Designing a nanobody against an Enterobacterales adhesin

The target is an adhesin from Enterobacterales, with this sequence: MLAGIILPGKKVPNVSTGIISESVAFSTKQLDKKFKHAADFDVTTTRKNGDTIAEYQTAIKSHLDNKTTYEHGTYLLVPESKVFFNPQTNNVVVVDKSGNFVSGWKLDPQTKQYENFINNGTLR

The starting nanobody, numbered sequentially rather than by an antibody scheme: QVQLVESGGGSVQAGGSLRLSCAASGSTSNNFVFGWFRQAPGKEREGVAALFSGVGFKYYANSVKGRFTVSLDNAKNTVYLQMNSLKPEDTALYYCAAYYPKGLYLFNPEAYDYWGQGTQVTVSA

Modelled complex:
Amino acid sequence: MLAGIILPGKKVPNVSTGIISESVAFSTKQLDKKFKHAADFDVTTTRKNGDTIAEYQTAIKSHLDNKTTYEHGTYLLVPESKVFFNPQTNNVVVVDKSGNFVSGWKLDPQTKQYENFINNGTLR
Amino acid sequence: QVQLVESGGGSVQAGGSLRLSCAASGSTSNNFVFGWFRQAPGKEREGVAALFSGVGFKYYANSVKGRFTVSLDNAKNTVYLQMNSLKPEDTALYYCAAYYPKGLYLFNPEAYDYWGQGTQVTVSA
Repeated sequence: MLAGIILPGKKVPNVSTGIISESVAFSTKQLDKKFKHAADFDVTTTRKNGDTIAEYQTAIKSHLDNKTTYEHGTYLLVPESKVFFNPQTNNVVVVDKSGNFVSGWKLDPQTKQYENFINNGTLR
Repeated sequence: QVQLVESGGGSVQAGGSLRLSCAASGSTSNNFVFGWFRQAPGKEREGVAALFSGVGFKYYANSVKGRFTVSLDNAKNTVYLQMNSLKPEDTALYYCAAYYPKGLYLFNPEAYDYWGQGTQVTVSA
């Protein structure tokens, strides 16, 4: 457990809205690089081309705009990143401090990673 | 300002059941996170179950998963913890807690603004 992490002192509703994805920049290069995770977002084709990369981007946008997706925590490998977590799918999407899409995947609730993320806001 | 009052604690033999209640009053919200924590003598307070009421998301400690169920009655502003198949290691003082969410932090006691006084659960072998 990362007990030494200081949690923010202010409490703010963090309900994802339909406008979150409009503040996130997507590059074709990054979507291509991270397409290996597309199945976690119900993009089931393994064929990678312009159409399926666009489908993957749409799936990520749908995750970000889902009403049950919450901004929670930070991904340690990307300093000052934001993590957008959906507790109904267990999916996360990581956005860097400049607003760029970094990655996304499905968390396994049986892991220490999940437990630490949920309780301390630290994704590893 | 929110007040939380637990009830329903008591003594039971191993394998038995209890239902704890947490009545919430004051400036409550339909978007609160409610948490149940417990503390046995000489041990640190630990999270048991949490309910993010705005989305109905429920989260359980591995030690109680499948045995305990958290729920909310919005009409009564009351959170319940149904405890089945109780074991002696479930013996503890049980606390209800709540906060208005910024993120999840479900089993982090420092995230919770409001706490009840606790209700004792004792499970005999």

All structures and effects on binding described here are computed predictions, not laboratory measurements.

Would K102R together with L106M disrupt binding to the target? No, predicted binding is greatly enhanced, and this variant becomes the running best. Both replacements lie in the binder's CDR3 loop. K102 rests against target K11, whereas R102 only grazes target Y70, and M106 takes over the leucine's contact with target I118. In CDR2, V55 now reaches target P87, and V55 and G56 gain backbone hydrogen bonds to target Q88. The benefit may come from a better seated CDR2, but neither replacement can be credited alone.

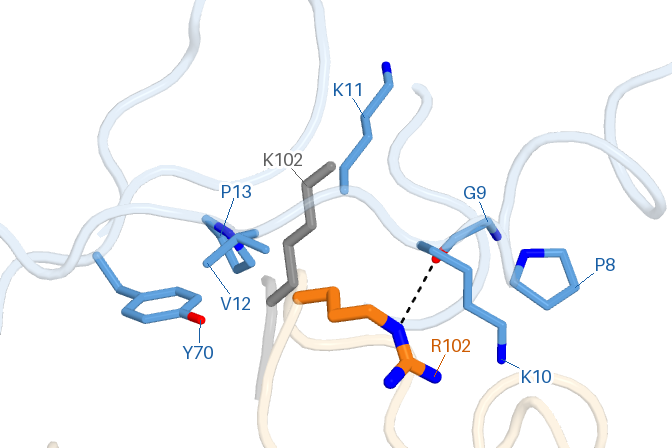
K102R, with the old side chain in gray, the new one in orange and target residues, including K11, P13 and Y70, in blue. Each close-up shows one of several predicted models, with close polar atoms joined by dashes; the description keeps to bonds found in a majority of the models.

Does F52V improve, impair or maintain binding? It likely impairs it severely. F52 in CDR2 lies against target Y70, and with valine there the binder cannot be placed reliably on the target. A short, branched side chain probably cannot cover the tyrosine as an aromatic ring does, so F52 stays.

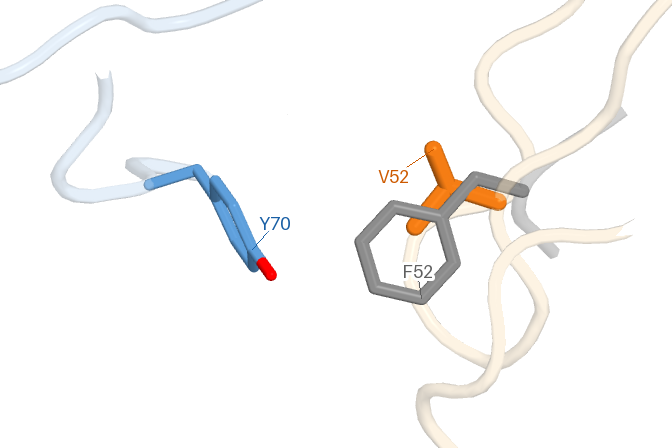
F52V beside target Y70.

If we introduce P101A, does binding go down? No, it is predicted to hold steady. This CDR3 proline only brushes target Y70, and alanine makes similarly faint contact with Y70 and N14. A backbone hydrogen bond with target I118 passes from binder Y105 to M106. The proline ring seems dispensable here, but with nothing gained, the running best keeps it.

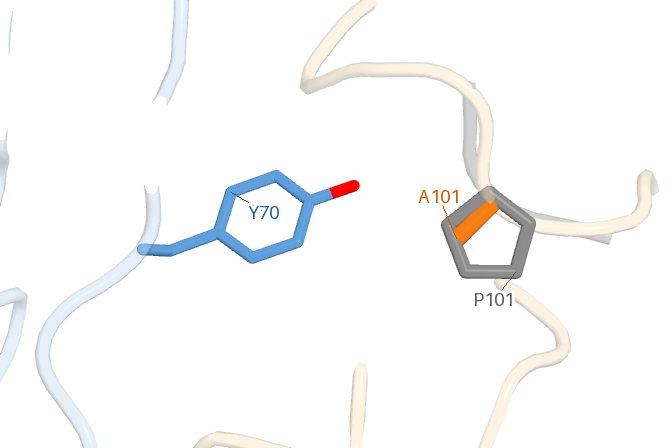
P101A near target Y70.

Is binding enhanced by the Y100E variant? No, it is diminished in the prediction, and Y100 stays. In the running best, this CDR3 tyrosine has no lasting contact with the target, and glutamate finds none either. The binder shifts, however: its V55 loses the hydrogen bond to target Q88, while its M106 gains a backbone bond with target I118. The cost appears indirect, perhaps arising from how the loop sits.

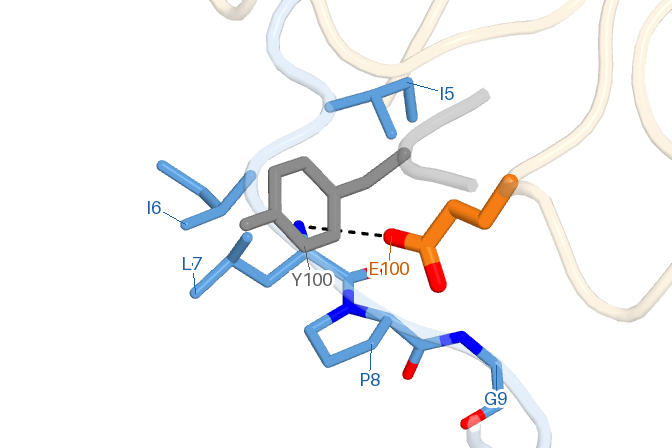
Y100E with the target stretch from I5 to G9.

Does F107L represent an improvement in binding? Yes, a predicted improvement, and it joins the running best. Both residues at this CDR3 position make a backbone hydrogen bond to target N119, which does not call for an aromatic ring. The neighboring binder residue N108 gains a hydrogen bond to target N120, although the bonds from binder Y59 to target N119 and from binder Y105 to target I118 disappear. The smaller leucine may let the loop settle differently against this target helix, but the mixed contact changes do not fully explain the gain.

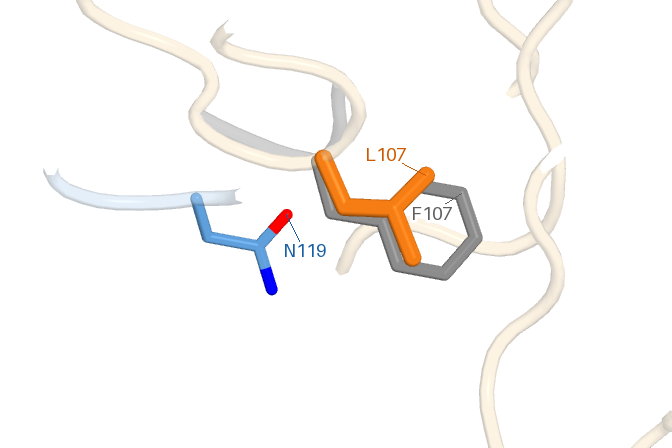
F107L next to target N119.

Weaker or stronger: the binder with Y105F? Neither, according to the prediction. With or without its hydroxyl, this CDR3 ring sits against target H72 and N120. That suggests the ring supplies the useful contact and the hydroxyl adds little. The running best retains tyrosine.

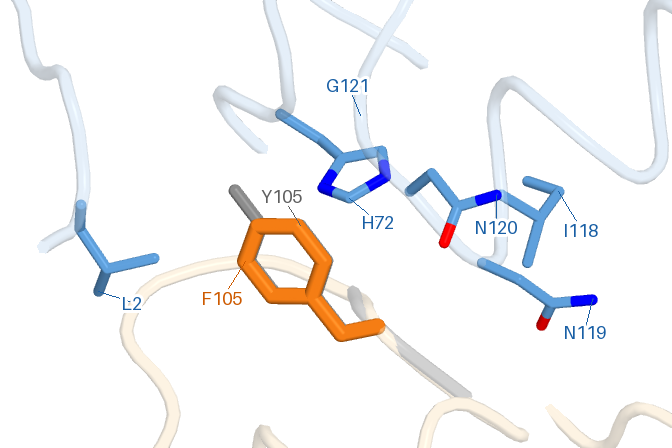
Y105F among target residues including H72, I118 and N120.

Would V55I disrupt binding to the target? No, it enhances modelled binding and is carried forward. Like valine, isoleucine at this CDR2 position nestles against target T68, Y70 and P87 and makes a backbone hydrogen bond to Q88. Over in CDR3, the backbone bond between binder Y105 and target I118 returns. Isoleucine keeps valine's branched shape while adding one carbon, so it plausibly fills the same patch more snugly without displacing the backbone.

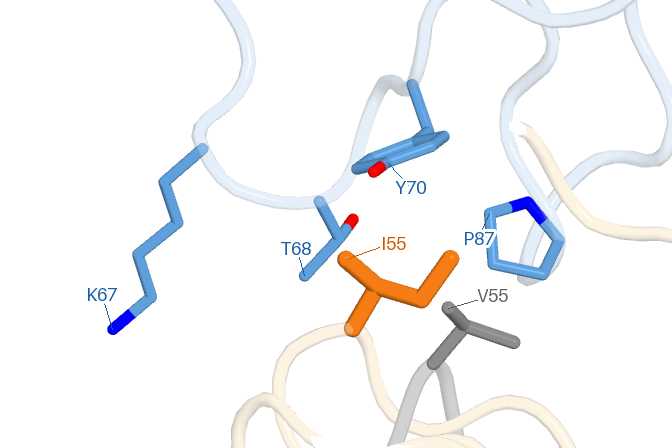
V55I with target K67, T68, Y70 and P87.

Does the pair G56D and Y100E improve, impair or maintain binding? It likely maintains it, and neither replacement is adopted. In CDR2, D56 preserves glycine's backbone hydrogen bond to target Q88. Binder position 100 still has no regular partner, and binder P101 loses its backbone bond to target Y70. Y100E alone is unfavorable in an earlier background, so either the aspartate offsets it or the intervening replacements make it tolerable; this variant cannot tell us which.

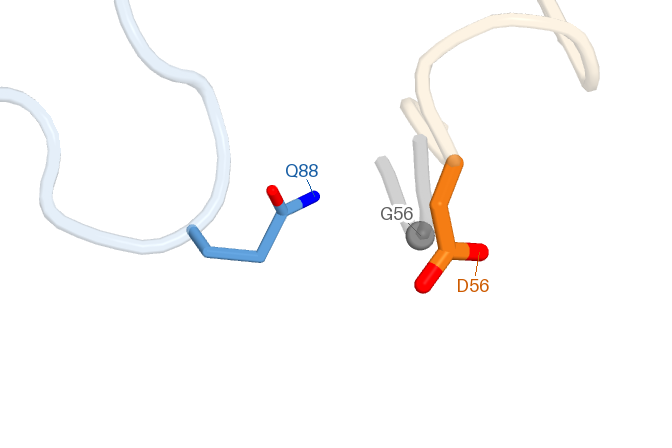
G56D beside target Q88.

If we introduce L104M, does binding go down? Yes, predicted binding drops, and leucine stays. L104 in CDR3 fits against Y70, H72 and F85 on the target's strands and makes a backbone hydrogen bond to H72. Methionine keeps all of these contacts. The bond between binder Y105 and target I118 is lost, but that also happens with the favorable F107L, so it is a weak explanation. Leucine's compact, branched shape may simply suit these rings better than a flexible chain.

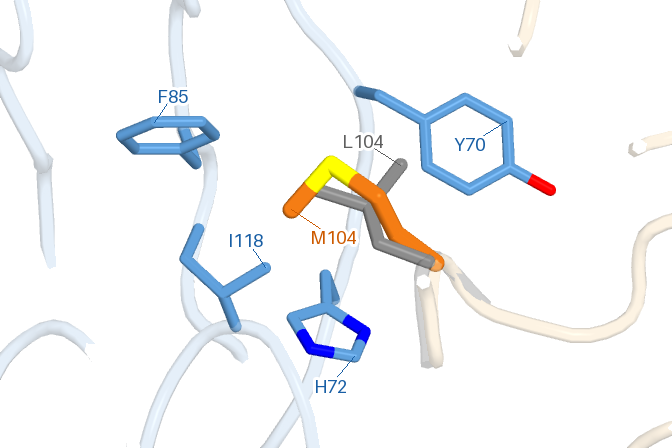
L104M amid target Y70, H72, F85 and I118.

Is binding enhanced by the T28I variant? No, computed binding is essentially unaltered. Position 28 lies in CDR1, where neither threonine nor isoleucine consistently meets the target. The added hydrophobic surface apparently has nothing to rest on, and the replacement is left out.

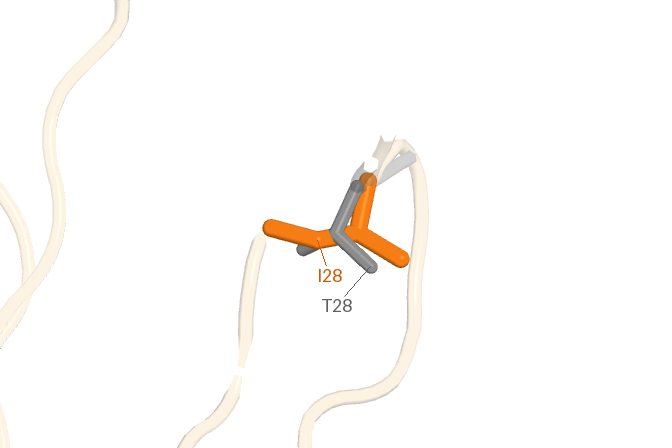
T28I, with no target residue close enough to be drawn.

Does F52S combined with Y59T represent an improvement in binding? No, a large predicted regression, and both are set aside. In the running best, these CDR2 rings touch different parts of the target: F52 meets Y70 on a strand, and Y59 meets Y114 and I118 on a helix. With small polar residues in their place, no dependable bound arrangement emerges. Lost aromatic packing is the probable cause, although the pair does not reveal how much each replacement costs.

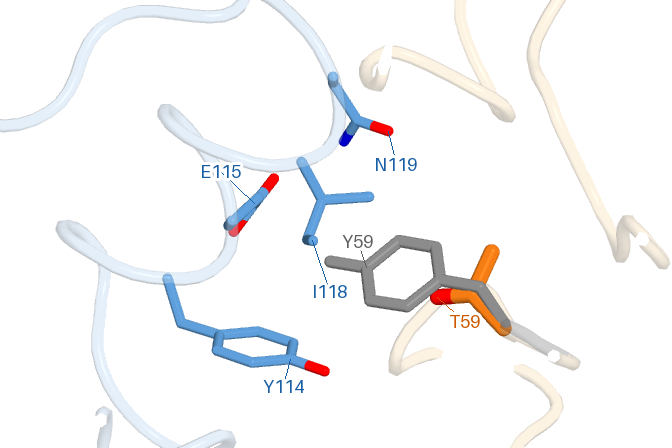
Y59T, laid onto the earlier design's pose, with target Y114, E115, I118 and N119.

Weaker or stronger: the binder with L104F? Weaker, by prediction, so L104 remains. Phenylalanine keeps leucine's contacts with target Y70, H72 and F85, including the backbone bond, and also reaches P87 and I118. Yet the binder moves. Its M106 gains a backbone bond with target I118, but its F52 leaves target Y70, and its I55 loses both target T68 and the bond to Q88. The bulkier ring seems to win local contacts at the expense of CDR2, a reminder to judge a replacement across the whole interface.

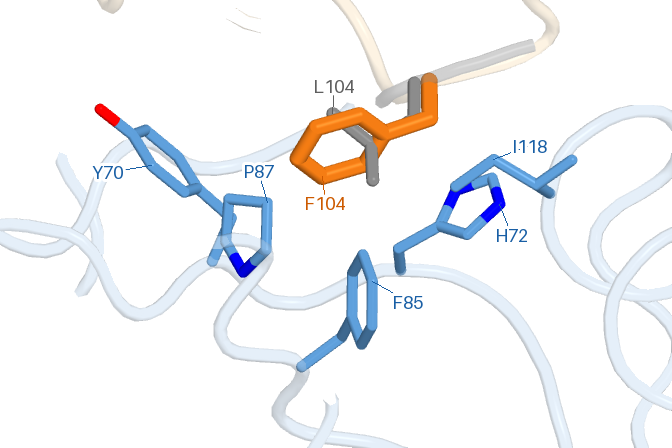
L104F with target Y70, H72, F85, P87 and I118.

Would Y59S disrupt binding to the target? Yes, predicted binding is badly disrupted, and the tyrosine is kept. Y59 reaches from CDR2 to target Y114 and I118, whereas serine holds no stable contact. A new contact between binder R102 and target V12 does not make up the difference. Because binder F52 is unchanged, this variant shows that Y59 matters in its own right, probably because its ring covers a hydrophobic face of the helix that serine is too short to reach.

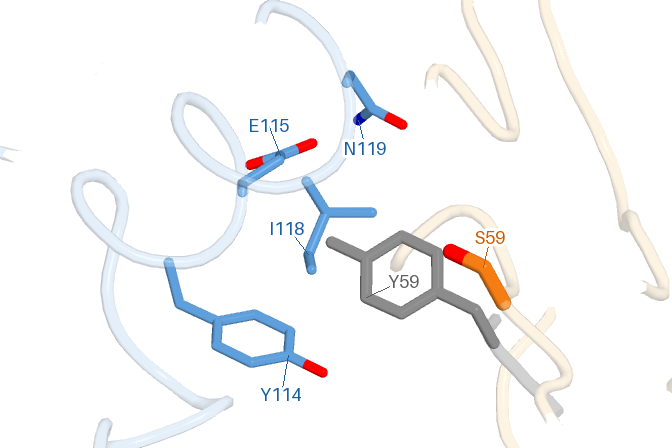
Y59S opposite target Y114, E115, I118 and N119.

Does I55W improve, impair or maintain binding? It likely impairs it greatly, so isoleucine stays. Tryptophan still touches target T68, Y70 and P87, but binder positions 55 and 56 both lose their backbone hydrogen bonds to target Q88. Binder F57 also comes away from target F85, and binder Y105 loses its bond with target I118. Taken with V55I, this suggests a size limit: an extra carbon fits, while a double ring pushes CDR2 out of place.

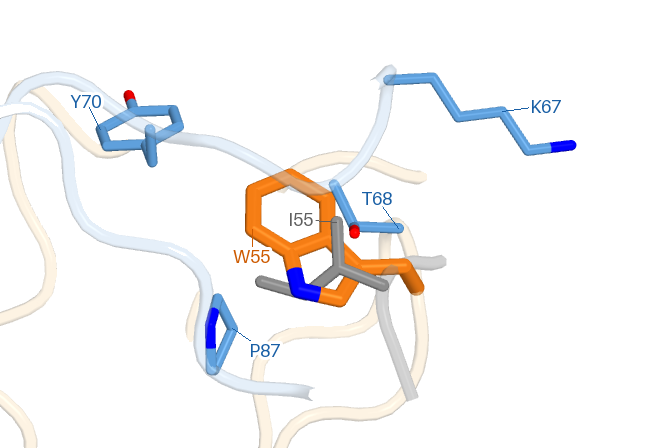
I55W alongside target K67, T68, Y70 and P87.

If we introduce S29D and G56D together, does binding go down? No, it is expected to hold steady, and the running best is unchanged. Position 29 in CDR1 has no persistent target contact as either serine or aspartate. Binder D56 again keeps the backbone bond to target Q88, while binder P101 again loses its bond to target Y70. Aspartate seems tolerated at position 56, presumably because the bond there does not depend on its side chain.

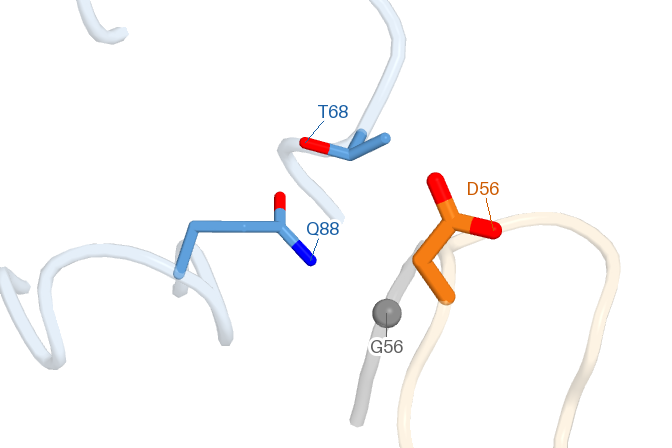
G56D with target T68 and Q88.

Is binding enhanced by the G103P variant? No, predicted binding is sharply diminished, and glycine is retained. G103 in CDR3 only skims target Y70, E71 and H72, yet with proline the binder has no convincing placement. Proline adds bulk, restricts the backbone and removes its amide hydrogen. Any of these could keep the loop from setting the adjacent L104 against the target.

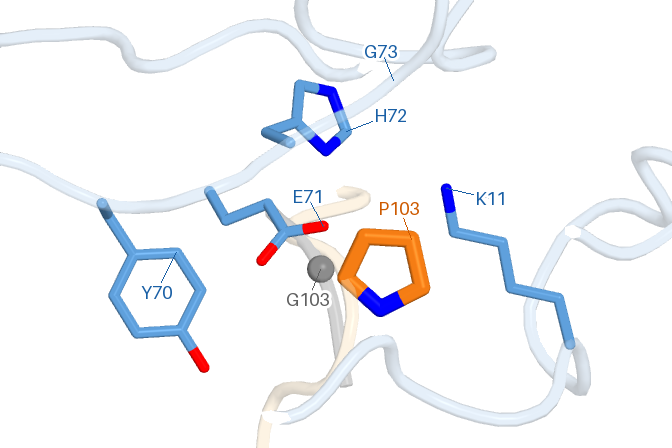
G103P, laid onto the earlier design's pose, with target residues including Y70, E71 and H72.

The best design overall carries V55I, K102R, L106M and F107L. It has a confidently modelled interface and is predicted to bind far better than the starting nanobody. Its sequence is: QVQLVESGGGSVQAGGSLRLSCAASGSTSNNFVFGWFRQAPGKEREGVAALFSGIGFKYYANSVKGRFTVSLDNAKNTVYLQMNSLKPEDTALYYCAAYYPRGLYMLNPEAYDYWGQGTQVTVSA

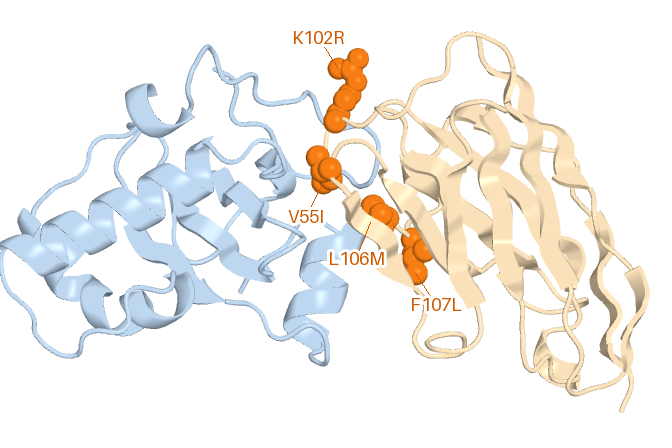
The whole final complex, with the target in pale blue, the binder in pale orange and the side chains that differ from the start as orange spheres.

The predictions favor a binder whose CDR2 and CDR3 together cover the target's Y70, H72, F85 and P87 and its helix from Y114 to N120. In CDR2, they favor aromatic rings at 52 and 59, against target Y70 and against target Y114 and I118 respectively. Binder F57 bridges target F85, P87 and I118, though no variant tests it. Position 55 does best with a medium, branched hydrophobic side chain, isoleucine, that leaves the backbone bonds to target Q88 intact.

In CDR3, the predictions favor glycine at 103, leucine at 104 and leucine over phenylalanine at 107, with backbone bonds along target H72, I118 and N119. Either tyrosine or phenylalanine serves at 105, and R102 and M106 are supported only as a pair. The replacements tried in CDR1 offer no predicted gain. The changes to avoid are small residues at 52 or 59, tryptophan at 55, proline at 103, and methionine or phenylalanine at 104, while glutamate at 100 calls for caution.